# Side-chain changes in a minibinder against a lipoyltransferase

The target is lipoyl-[GcvH]:protein N-lipoyltransferase from Enterococcaceae: MTNLNQLFTSDTVFLYDQNCLTVKDYFLPFALTDTLTTFAGINQQPIVHFWQLDQAMILGMKDTRVNDLKSGLASLKKDDYNVVIRNAGGLGVIADTGILNLSLILPNTEHKKLSIDEAYTHMWNWIRLGFEDSLHPIEAFEITNSYCPGTFDLSIDGKKFAGIAQRRVKNGTAIMIYLSINGDQQKRGESVRRFYEASLHEDFGKNGYPPVAPTVMANLEELIHRPLTIDEVKKRLIDVLLKQEKLTIDDAILPKLLTTEWFTIETNKQMDKMKQRNQLLN

The starting binder has 69 residues: MEFSEEIAEEARQLYNNGKADELRQLLLDNKEMFRKNKDEFIDYLMEKESDDDVYAEIIDIFFEVLFTY

The target site is rich in positive charge, with R65, K273 and R277 on helices, R167 on a strand, and K113 and K170 in loops. Target I116 and V169 offer nonpolar surface, and the binder meets the site mainly with helices 2 and 3.

None of these binders has been made or assayed, so every structure and outcome is a computed prediction. Each mutant is built on, and compared with, the best design so far, called the template.

## Helix 3 and the charged edges

Y55N, in binder helix 3, ranks about level with the template. The tyrosine lies against target V169 and K170, whereas the small, polar asparagine finds no lasting partner. Binder E49 also loses its backbone hydrogen bond to target K170. These contacts seem dispensable here, but the change brings no gain and Y55 stays.

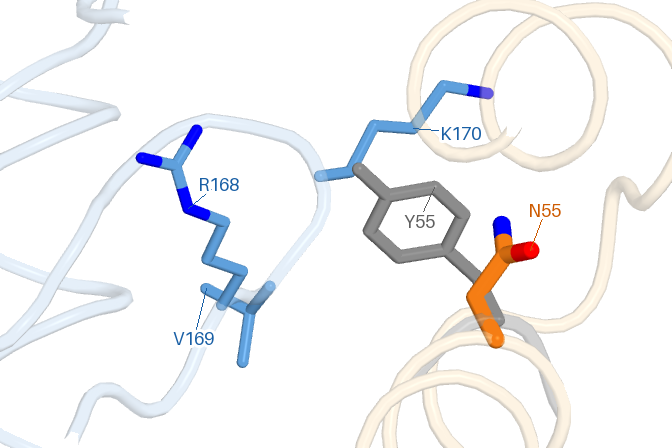
Binder Y55N beside target R168, V169 and K170, with the old side chain in gray, the new one in orange and target residues in blue. In every panel, a dashed line is a polar contact in that particular model; a bond that most other predictions lack is treated as absent in the text.

With R24M, in helix 2, the rank is essentially unchanged. The arginine rests against target R65, putting like charges close together, while methionine only grazes it. The pose shifts: binder M46 reaches target R168, but the salt bridges from binder D43 to target K113 and binder D53 to target K269 break. Those losses may cancel any relief of repulsion. The template keeps R24.

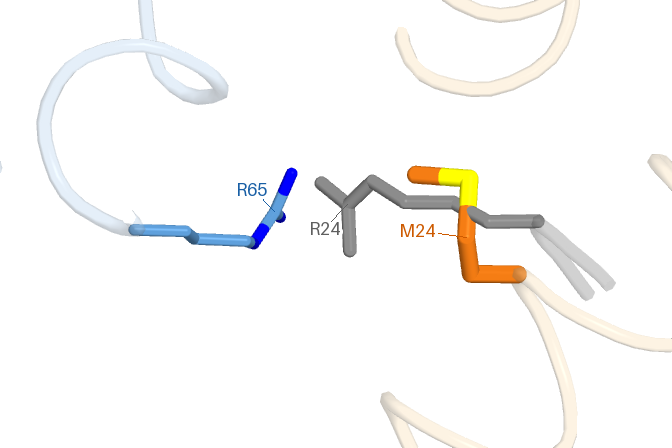
Binder R24M next to target R65.

E49K, in the loop before helix 3, and D60Q, within that helix, together rank neither higher nor lower. Binder position 49 gives up its backbone hydrogen bond to target K170. Glutamine at 60 still sits against target A88 and replaces the salt bridge to target R167 with a hydrogen bond, which may be an adequate substitute. Neither change is kept.

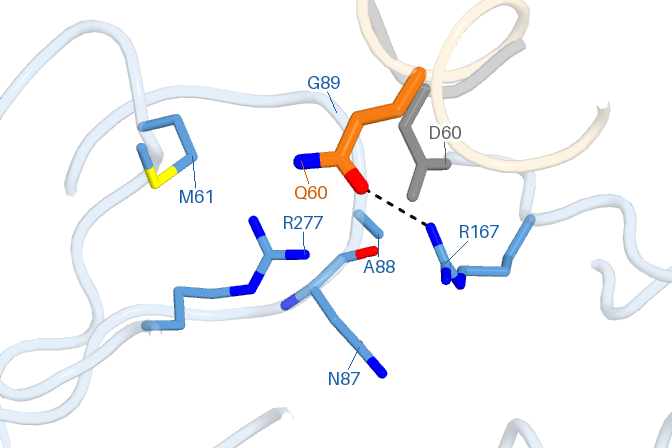
Binder D60Q among target A88, G89, R167 and R277.

## Helix 2 against target K170 and I116

M46K ranks higher and becomes the template. Methionine leans on target K170 and hydrogen-bonds to it through the binder backbone; lysine instead bonds to that residue's backbone. Salt bridges also appear from binder D52 to target K170 and from binder D60 to target R277. The benefit may therefore come from better pairing of the binder's acids as much as from the lysine itself.

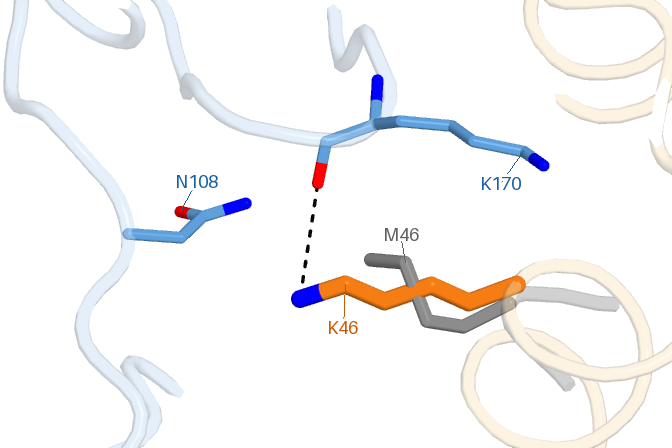
Binder M46K with target N108 and K170.

Combining K38R and D39Y in helix 2 gives a mutant that ranks far lower and is dropped. In the template, binder K38 touches target I116 and pairs with target D117, while binder D39 sits on target S115 and hydrogen-bonds to the I116 backbone. The mutant cannot be placed reliably, so its contacts are unknown. A short carboxylate suits a backbone amide, and a bulky tyrosine plausibly cannot take that role, though either change could be responsible.

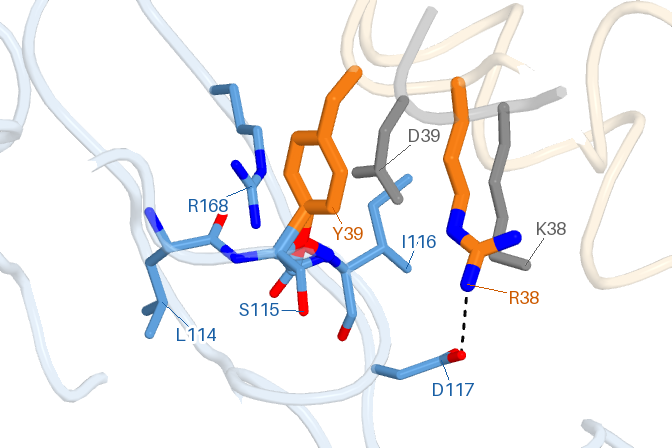
Binder K38R and D39Y near target S115, I116 and D117.

## Helix 3 along the target strand

Y55R with D60E ranks lower, leaving the template as it is. Arginine only brushes target K170, where the tyrosine covers both V169 and K170. The longer acid at binder position 60 keeps its contacts with target A88, G89 and R167 but loses R277. Target K170 also loses its hydrogen bond with binder E49, and its salt bridge with binder D52 gives way to simple packing. Extra positive charge beside that lysine may be unwelcome, but the two changes are not separated.

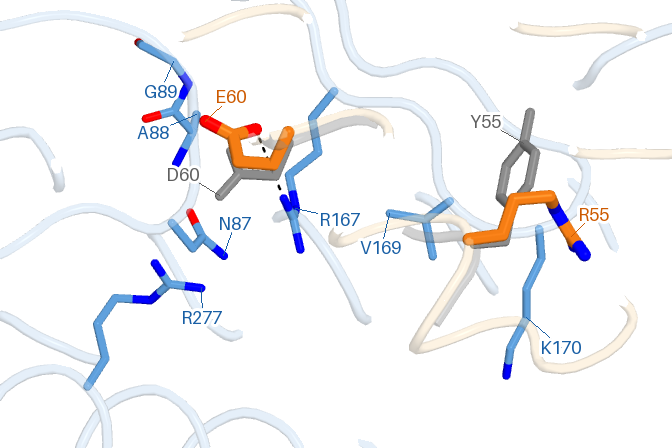
Binder Y55R and D60E with target A88, R167, V169, K170 and R277.

The mutant carrying R24A and A56Y ranks lower and is set aside. Alanine at 24 withdraws from target R65. At 56, where alanine hardly reaches the strand, tyrosine presses against target D34, R167 and V169 and hydrogen-bonds to D34 and R167. Binder E64 also gains a bond to the backbone of target K62. These contacts look favorable and do not explain the result.

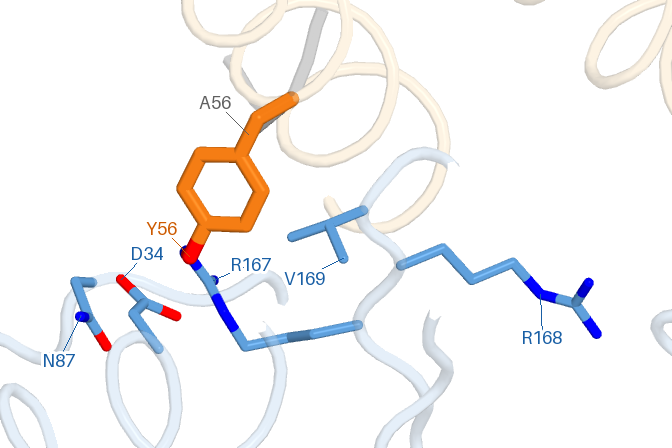
Binder A56Y among target D34, R167 and V169.

## The binder's loop and tail

E49R together with Y69I, at the binder's C terminus, ranks far lower, and neither change is carried forward. In the template, the E49 backbone bonds to target K170, and Y69 lightly touches a patch that includes target L91, P149 and G208. No dependable pose emerges for the mutant, so contacts cannot show which change does the damage.

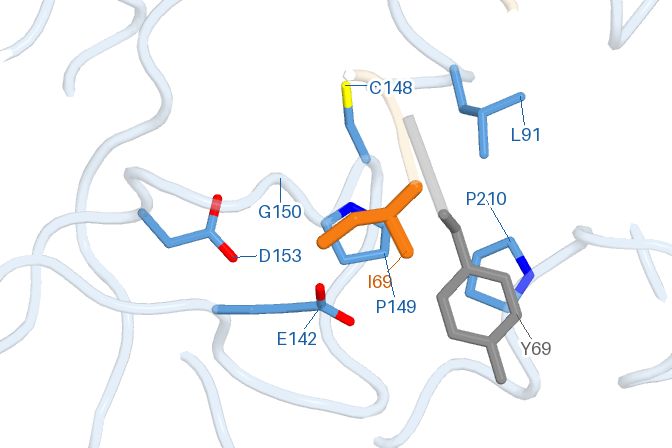
Binder Y69I, overlaid on the template's pose, near target L91, E142 and P149.

On its own, Y69I ranks lower, so the tyrosine stays. Isoleucine actually settles more firmly against target L91, P149 and G208, but the salt bridge from binder D52 to target K170 disappears, which may outweigh the local gain. The milder drop suggests that E49R adds to the harm in the previous mutant. Charge alone is a doubtful explanation, since E49K is tolerated alongside D60Q in the starting design.

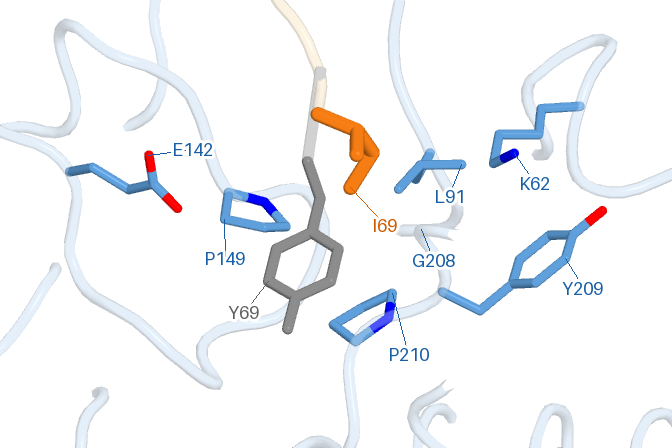
Binder Y69I with target L91, P149 and G208.

## Where helices 2 and 3 meet the target

D52K plus Y55S, both in helix 3, ranks far lower and is discarded. The changes remove the acid paired with target K170 and the ring lying on target V169 and K170, and the resulting pose is too uncertain to read. Since Y55N shows that the ring can go at little cost, the charge reversal is the likelier culprit, although D52K is not tried alone.

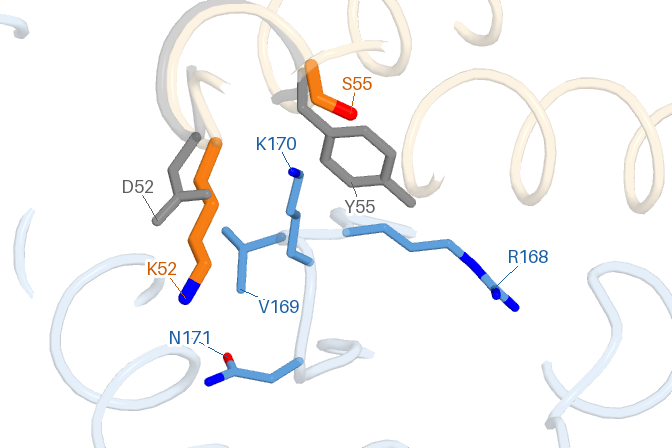
Binder D52K and Y55S, overlaid on the template's pose, beside target V169, K170 and N171.

I42V in helix 2 and I59L in helix 3 rank higher as a pair, and both enter the template. Valine keeps the contact with target I116, and leucine, like isoleucine before it, just skims target R168. Binder D52 gains packing against target K170. A subtly better fit of nonpolar shapes is possible, but the contacts say little about why, or about which change matters.

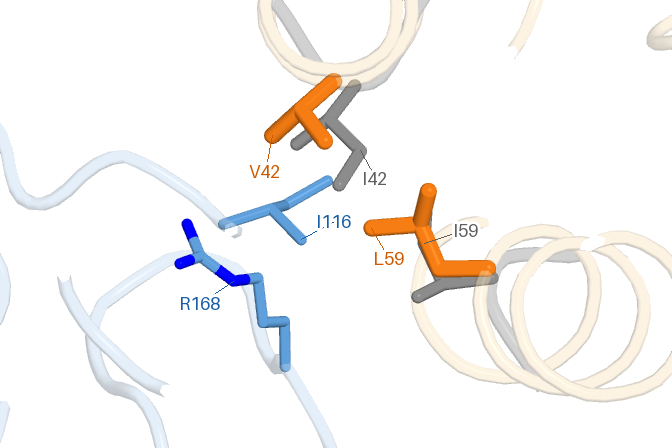
Binder I42V and I59L with target I116 and R168.

With K46Q and L59R, the design ranks far lower, and the template stands. Binder K46 by now only grazes target N108 and K170, whereas glutamine hydrogen-bonds to target K113 and the K170 backbone. Arginine at 59 lies against target R167 and R168 and bonds to the R168 backbone, but brings its charge close to R167. Binder E57 loses its salt bridge to that arginine, and binder E49 and Y55 lose contacts with target K170. Repulsion from R59 is a reasonable suspect, though K46Q may contribute.

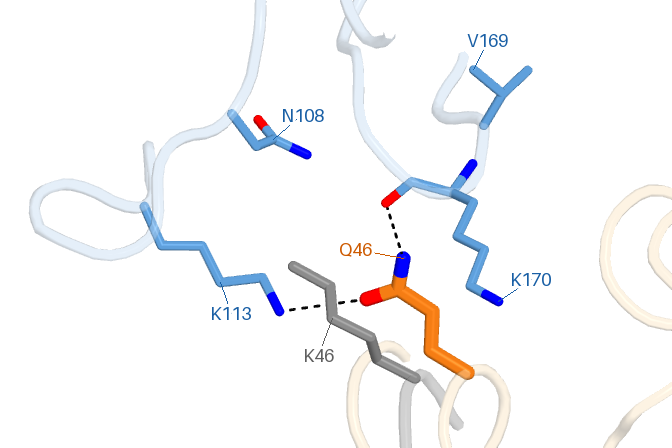
Binder K46Q among target N108, K113, V169 and K170.

D43H in helix 2 with D53E in helix 3 leaves the rank about where it is. Histidine gives up the salt bridge to target K113, and the glutamate holds target K273 while releasing K269. The lost pairings seem to matter little, unless the changes offset each other. Both aspartates are retained.

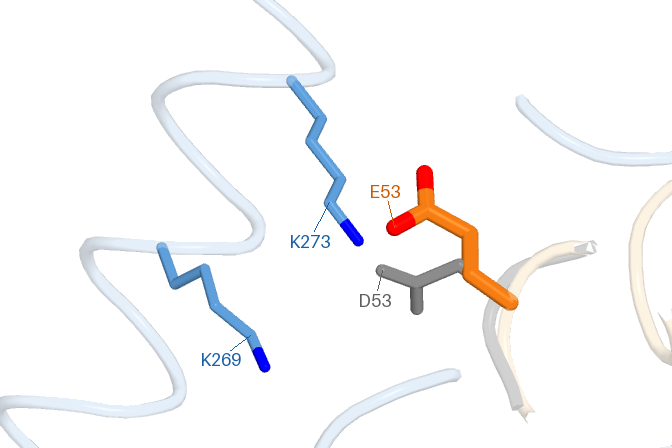
Binder D53E with target K269 and K273.

M33F and K46M, both in helix 2, rank higher and are adopted. Neither side chain at binder position 33 has a steady target contact, so any effect there is presumably within the binder. Methionine at 46 recovers its packing and backbone hydrogen bond with target K170, and binder F67 gains a backbone-to-backbone bond with target T151. This reverses the earlier M46K: the preference at 46 may depend on its surroundings, or M33F may supply the gain.

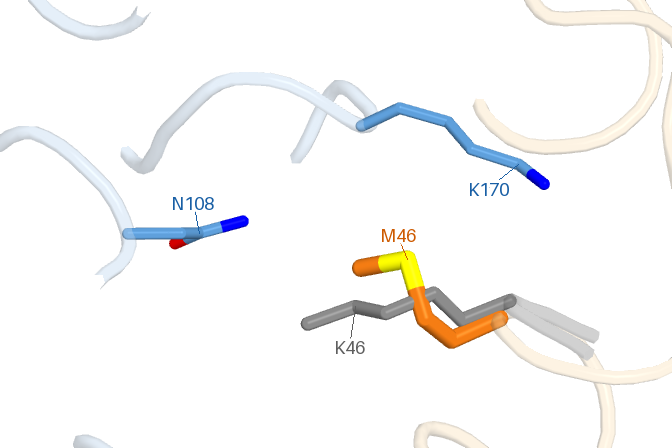
Binder K46M beside target N108 and K170.

## The whole interface

The best design carries M33F, I42V and I59L, and ranks far higher than the start, with a confidently predicted interface.

Its sequence is: MEFSEEIAEEARQLYNNGKADELRQLLLDNKEFFRKNKDEFVDYLMEKESDDDVYAEILDIFFEVLFTY

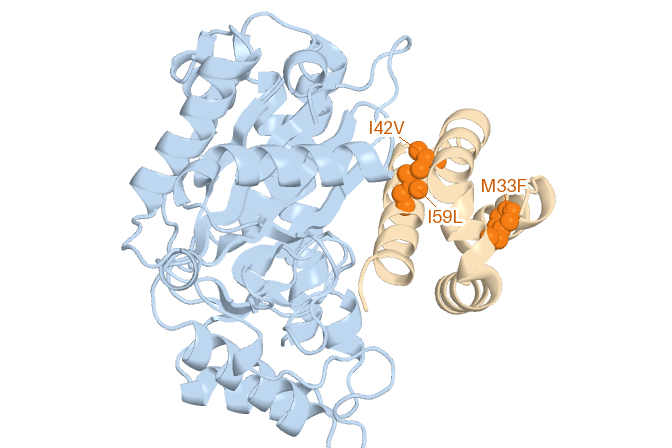
The final complex, with the target in pale blue, the binder in pale orange and the side chains of M33F, I42V and I59L as orange spheres.

The predictions favor a binder that surrounds target I116 with nonpolar side chains, here V42, F63 and F67. Beside them, binder K38 pairs with target D117, and the short acid D39 bonds to the target backbone.

On helix 3, they favor an acidic face: binder D53 meets target K273, E57 and D60 meet target R167, and E64 meets target R65. Binder M46, the E49 backbone and Y55 gather around target K170, with the acid D52 worth keeping nearby. A small residue at binder position 56, leucine at 59 and tyrosine at 69 complete the favored set, while positions 24, 43 and 53 appear more tolerant.

The predictions disfavor mutants that add positive charge at binder positions 52, 55 or 59, or replace K38 and D39 together, though all of that evidence comes from paired changes. Extra contact is no guarantee either: the mutants with Y56 or I69 touch more of the target locally and still rank lower.